# Side-chain swaps in a nanobody against bacterial glutaredoxin

A tryptophan on one helix is the landmark of this site on a bacterial glutaredoxin, a small redox protein. The site also takes in the neighbouring loop and strands, and the binder was a 116-residue nanobody.

Target sequence: MASVIIYTTNSCPYCKAAKNLLHSKGIPYQEINVEEDQTKRKWLTQVTGQRTVPQIFINDKSIGGFQELSELDQEGKLDGMLV

Starting nanobody: QVQLVESGGGLVQPGGRLRLSCAASGFTSSILAMQWYRQSPGTERELVAAIYSRTGKTDYGDSVKGRFTISRDNAKTTVYLEMNSLKPEDTATYYCSAGTIREPYWGRGTQVTVSS

A model of the two together, with the target as the first chain:
Amino acid sequence: MASVIIYTTNSCPYCKAAKNLLHSKGIPYQEINVEEDQTKRKWLTQVTGQRTVPQIFINDKSIGGFQELSELDQEGKLDGMLV
Amino acid sequence: QVQLVESGGGLVQPGGRLRLSCAASGFTSSILAMQWYRQSPGTERELVAAIYSRTGKTDYGDSVKGRFTISRDNAKTTVYLEMNSLKPEDTATYYCSAGTIREPYWGRGTQVTVSS
């Protein structure tokens, strides 16, 4: 079973856009809000090199943020990653 | 069995160069980043260099920028640290680390000593 995890903060427009995209495609996901979790934010930066949210993981692989998720969807590759 | 095995350490004169290698094996989770840390006795481990699996982007500690280069092989299972213009303050145990979605994994370390 595929897993989708999205790390977010409050008042994050790109986080909202990413969740809307996942919802529109019927893709279940786990959201982890890191607004008040400095340790988790540091860990995310250390393992991805990305300081910003959203940070999206599919099957334990980093996908990047909303732009990268949107590109995968536009290229028709997203559904294949979820099987 | 998850393993990270460092090699390439040794004794070198100031201004010299070394190449460290770290071979990763036995991982069942995706490796998100490979990193080099170093530690001298009585200090905390400090980040030396990182390379990120998704982008290939690299980051360096301020004290080694321009002198050290991290890279990886095509199979993405071995990471290297090219160390140039070595200084006595680079003397430390160098540790390879692999970041996953869970906890980081660490190698046993390899000693680098820069001395006349």

All structures and binding effects were computed, and none was tested experimentally. Numbering runs sequentially along each chain, with no antibody scheme.

In the starting model, binder residues L32, A33 and Q35 of CDR1 met the target around Q46 and V47, with L32 also reaching F57 and K61. In CDR2, Y52 lay against target V47 to G49, and R54 against S62 to G64. In CDR3, I101 touched target W43, F57 and D60. This design was the first lead, and each candidate was made from, and compared with, the current lead.

## 1. Y52->I

Modelled with the target, the Y52->I variant appeared to be a much weaker binder. The tyrosine had rested on target V47, T48 and G49, where the helix runs into a loop, and with isoleucine no reliable pose emerged. A branched aliphatic group probably could not cover this stretch as a flat ring did.

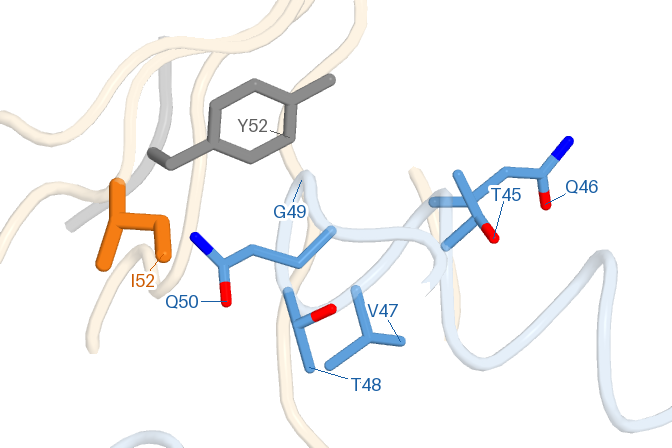
Y52->I beside target V47, T48 and G49, with the old side chain gray, the new one orange and target residues blue. Each close-up shows one of several predicted models, with close polar atoms joined by dashes; the text follows the consensus of the predictions, so the two can differ.

## 2. R54->L

R54->L merited a look because it sharply impaired predicted binding. Arginine had stretched along target S62, I63 and G64, whereas the leucine variant could not be placed with confidence. Leucine may have lacked the necessary reach or polar tip.

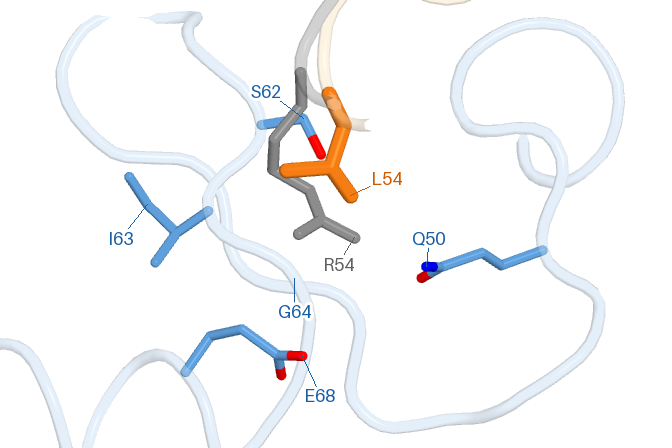
R54->L near target Q50, S62, I63 and G64.

## 3. Y52->N

Introducing Y52->N lowered the predicted affinity. Asparagine hydrogen-bonded to the target's T48 backbone and to S62, but gave up tyrosine's packing on V47 and G49. The pose shifted: binder A33 and Q35 gained contacts, while L32 left target F57. The new polar bonds apparently did not repay the loss of the ring.

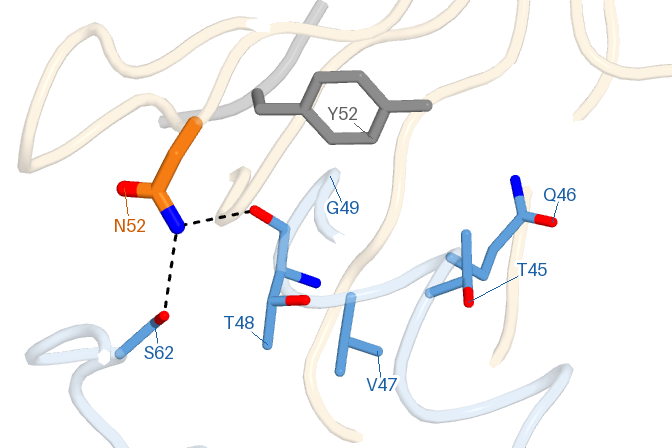
Y52->N with target V47, T48, G49 and S62.

## 4. Q35->K

With Q35->K, predicted binding improved over the current lead. Lysine, like glutamine, donated a hydrogen bond to the backbone of target Q46. The gains lay elsewhere, as binder S30 settled on target K61 and I101 formed a backbone hydrogen bond to W43. The benefit may therefore have come from how the loops were seated. This candidate became the lead.

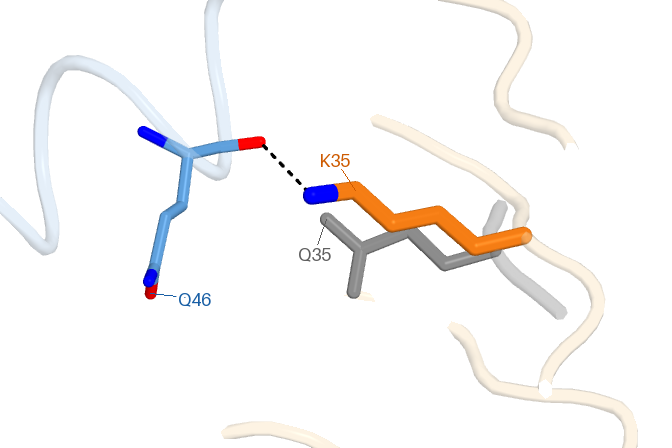
Q35->K beside target Q46.

## 5. S29->P + I101->G

The S29->P + I101->G variant looked a far weaker binder in the model, with no dependable pose. S29 had only grazed target D60, but I101 had packed against Y7, F57 and D60. Removing that hydrophobic side chain was the likelier cause, although proline could also have distorted CDR1.

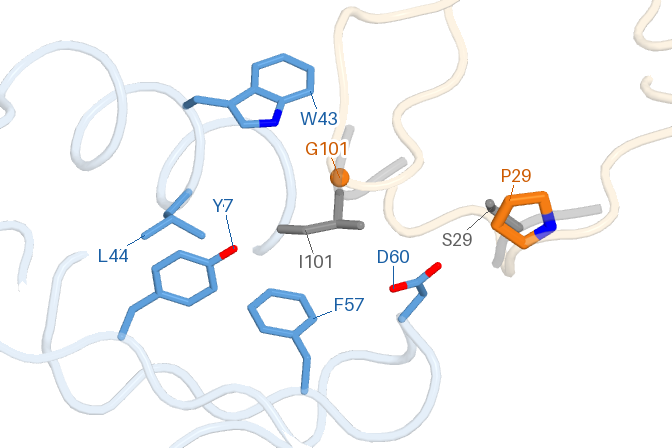
I101->G and S29->P laid onto the earlier design's pose, with target Y7, W43, F57 and D60.

## 6. S30->Y + I101->L

S30->Y + I101->L deserved attention because the pair improved predicted binding. In CDR1, tyrosine covered target D60 as well as K61, which serine had already touched. Leucine kept isoleucine's contacts with target Y7, F57 and D60 and its backbone bond to W43. Broader coverage or a better-shaped leucine could have been responsible, and both swaps were carried forward.

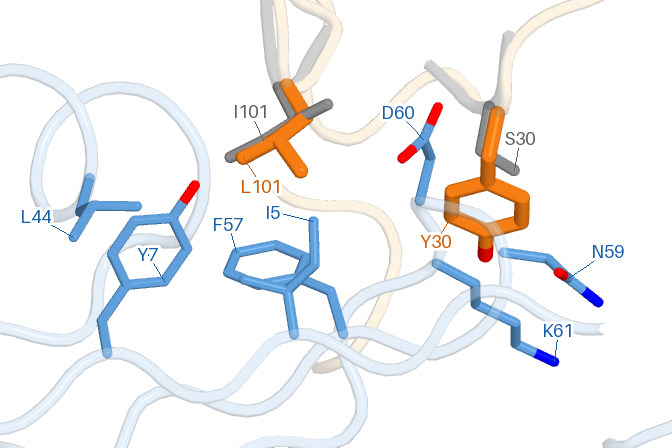
I101->L and S30->Y among target Y7, F57, D60 and K61.

## 7. T100->S

Introducing T100->S reduced the computed affinity. Either side chain only brushed target W43 and V47, yet neighbouring binder L101 lost its backbone bond to W43. Threonine's branch restricts backbone motion and may have helped hold CDR3 in shape.

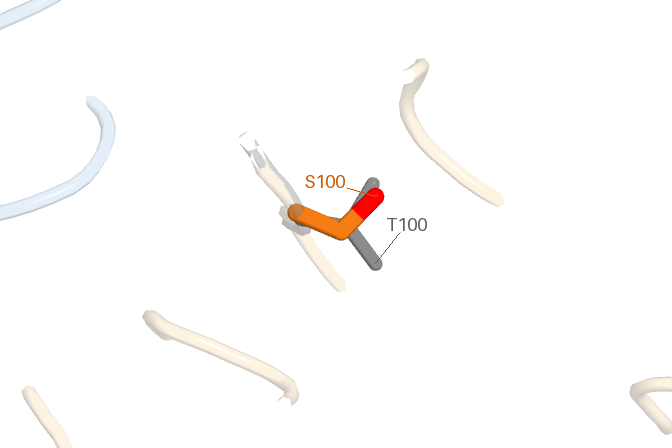
T100->S, with no target residue close enough to be drawn.

## 8. Y30->Q + E103->V

For Y30->Q + E103->V, the prediction was weaker binding than the current lead. Glutamine still lay on target D60 and K61, and position 103 in CDR3 remained at the fringe of W43. The contacts did not explain the decline, and neither swap could be singled out.

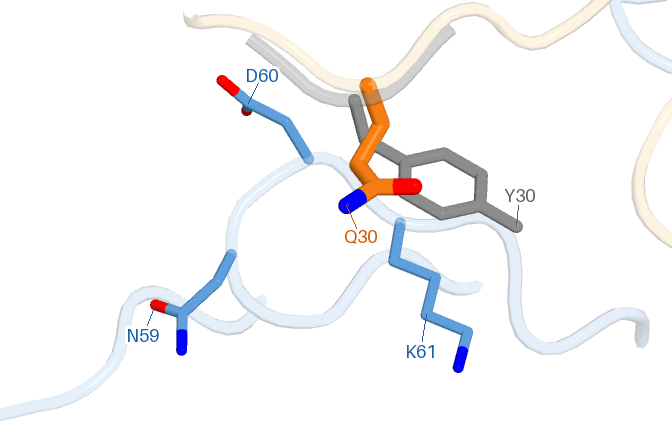
Y30->Q beside target N59, D60 and K61.

## 9. A33->H

In the modelled complex, A33->H seemed to make a weaker binder. Histidine touched target V47 as alanine had, but CDR3 contacts changed. Binder L101 lost target Y7 and its backbone bond to W43, packing on W43 instead, while binder P104 lost W43. Binder K57 gained a hydrogen bond to the target's G49 backbone. The larger ring probably crowded a space suited to a methyl group.

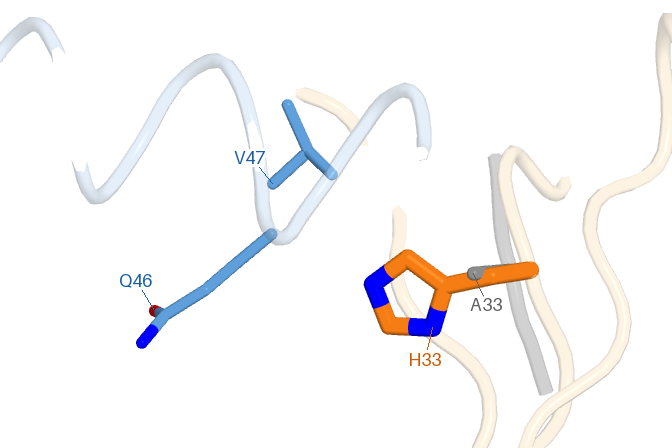
A33->H against target Q46 and V47.

## 10. L32->R

L32->R was of interest because it severely impaired predicted binding. Leucine had bridged target V47, F57, K61 and S62, and arginine yielded no trustworthy pose. Burying a charge against valine and phenylalanine, close to a lysine, was presumably too costly.

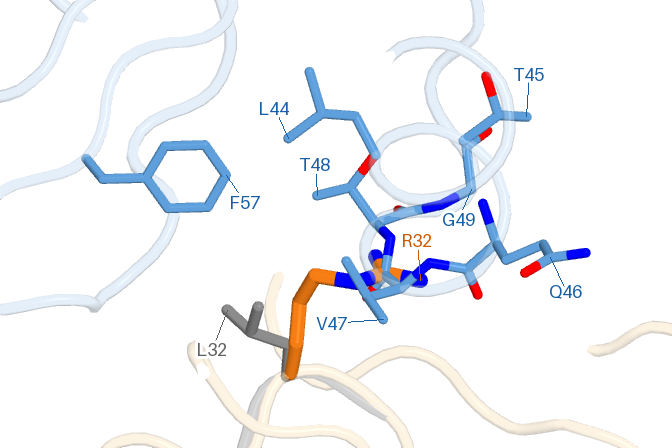
L32->R laid onto the earlier design's pose, with target V47, T48 and F57.

## 11. K35->I

Introducing K35->I left the predicted affinity about the same. Isoleucine could not make the hydrogen bond to the target's Q46 backbone and scarcely reached that residue. Neither the bond nor the positive charge thus appeared essential. The lead retained lysine.

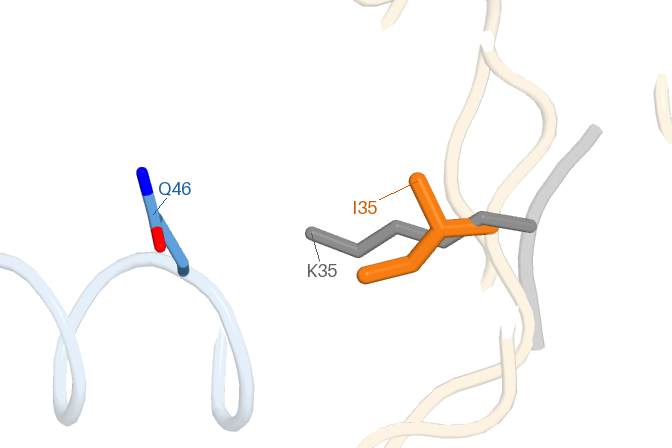
K35->I beside target Q46.

## 12. Y30->E

With Y30->E, computed binding fell far below that of the current lead. Glutamate still contacted target D60 and K61, and binder K57 gained a bond to the target's G49 backbone. The swap removed a ring and put a carboxylate beside D60, so charge repulsion plausibly added to poorer packing.

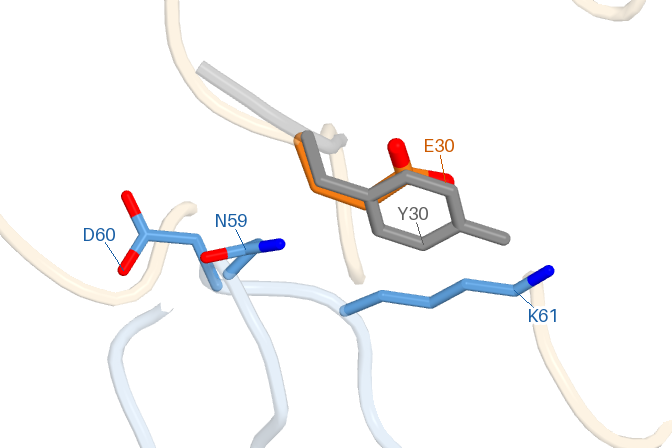
Y30->E beside target N59, D60 and K61.

## 13. K57->L

The K57->L variant was modelled as a weaker binder. This CDR2 lysine had only skimmed target G49, and leucine made no consistent contact. Binder L101 also lost target Y7, which suggested a change in seating, although the contacts did not reveal its cause.

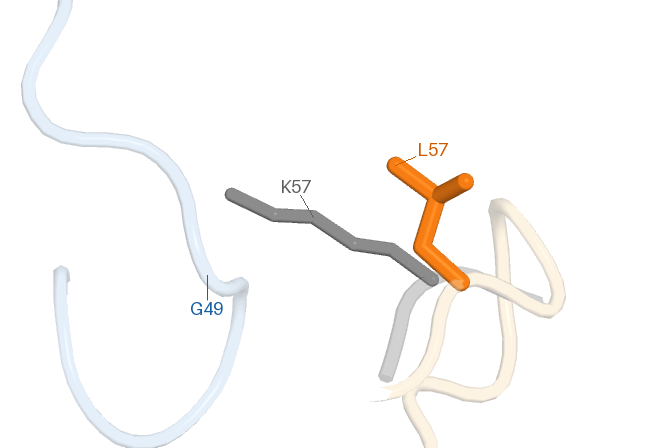
K57->L near target G49.

## 14. R54->Q

R54->Q repaid inspection because it greatly impaired predicted binding. In the current lead, arginine hydrogen-bonded to target Q50 and packed along S62, I63 and G64. Glutamine kept S62 and I63 and bonded to the I63 backbone, but lost Q50 and G64, while binder L101 lost target Y7. Taken with leucine, this suggested that arginine's length and charged tip mattered more than polarity alone.

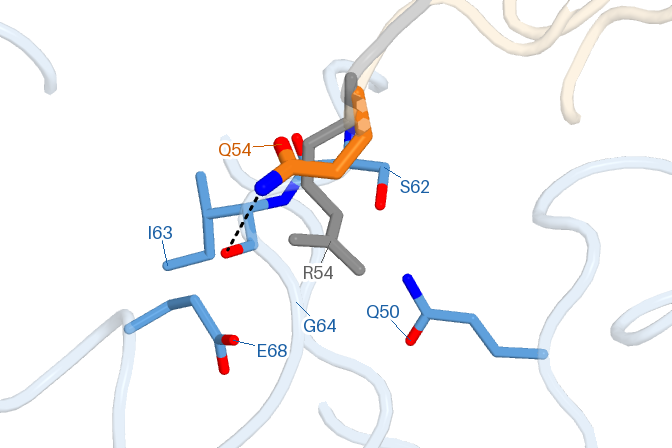
R54->Q with target Q50, S62, I63 and G64.

## 15. Y30->R

Introducing Y30->R lowered the expected affinity. Arginine kept the contacts with target D60 and K61 and added a hydrogen bond to the N59 backbone, but binder L32 lost target S62. The penalty was smaller than with glutamate, consistent with an acidic neighbour, yet neither flexible, charged chain matched the ring.

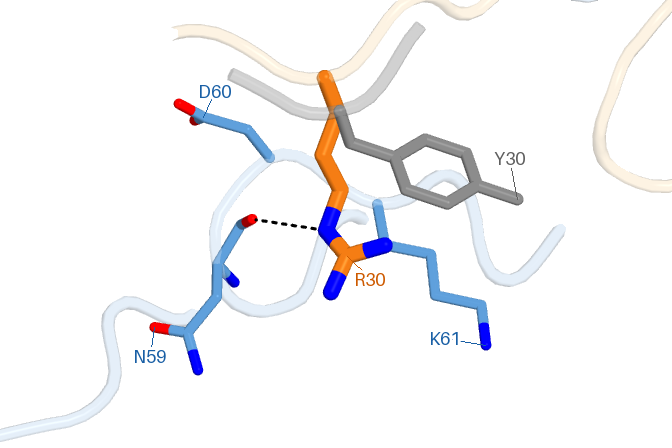
Y30->R beside target N59, D60 and K61.

## 16. P104->L

For P104->L, predicted binding improved relative to the current lead. Both residues packed on target W43 from CDR3. Leucine may have covered the indole ring more fully, or freed the backbone from proline's constraint, but the contacts did not distinguish these explanations. This candidate became the lead.

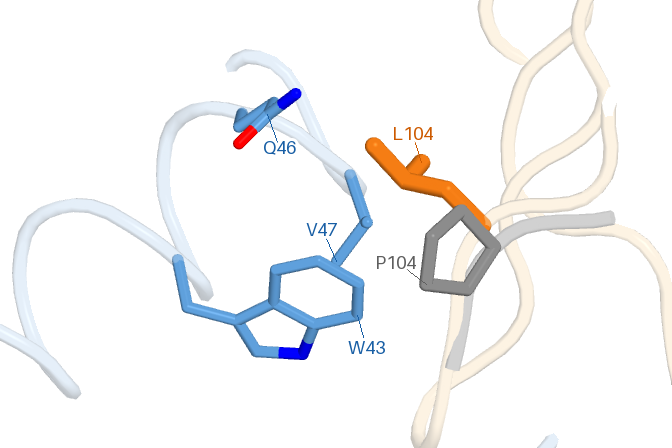
P104->L with target W43, Q46 and V47.

## 17. L101->V

Modelled in the complex, L101->V appeared to be a much weaker binder. Valine kept the backbone bond to target W43 and the packing on F57 and D60, but no longer reached Y7. Leucine and isoleucine, each one carbon larger, could both make that contact, so valine was probably too short.

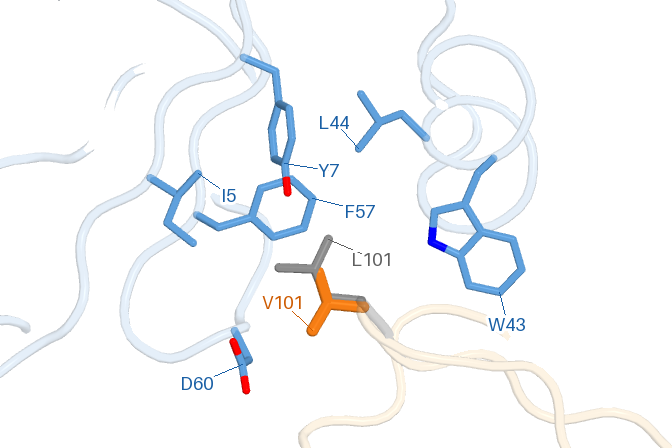
L101->V among target Y7, W43, F57 and D60.

## The final design

The best design was candidate 16, carrying S30->Y + Q35->K + I101->L + P104->L. Its interface was modelled with confidence, and its predicted binding was far better than at the start.

Final sequence: QVQLVESGGGLVQPGGRLRLSCAASGFTSYILAMKWYRQSPGTERELVAAIYSRTGKTDYGDSVKGRFTISRDNAKTTVYLEMNSLKPEDTATYYCSAGTLRELYWGRGTQVTVSS

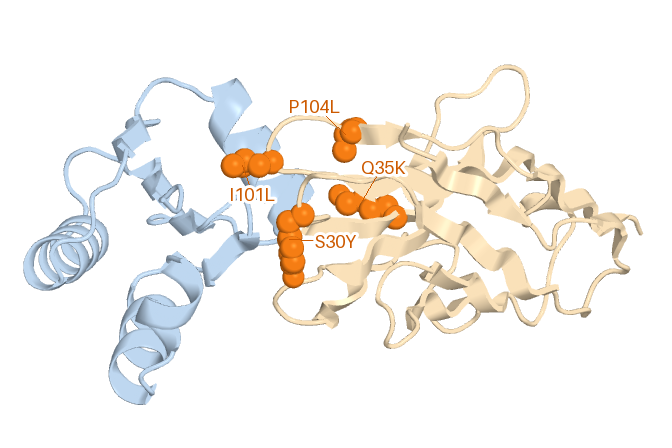
The whole final complex, with the target pale blue, the binder pale orange and side chains that differ from the start as orange spheres.

## What the target wants from a binder

The predictions favored hydrophobic side chains around the target's aromatic residues: binder L101 reaching Y7 and F57, L32 bridging V47 and F57, and L104 resting on W43. They also favored tyrosine at binder position 52, over target V47 to G49, and at position 30, against K61. Position 54 needed arginine, spanning target Q50 and S62 to G64. Binder R102 formed a salt bridge with target D60 in the final model, but was never varied.

Among the binder's supporting positions, the models preferred a small alanine at 33, threonine at 100 and lysine at 57, while 35 accepted lysine or isoleucine. They argued most strongly against shortening residue 101, replacing Y52 or R54, putting arginine at 32, and placing an acid at 30. Added hydrogen bonds did not make up for lost packing in these predictions.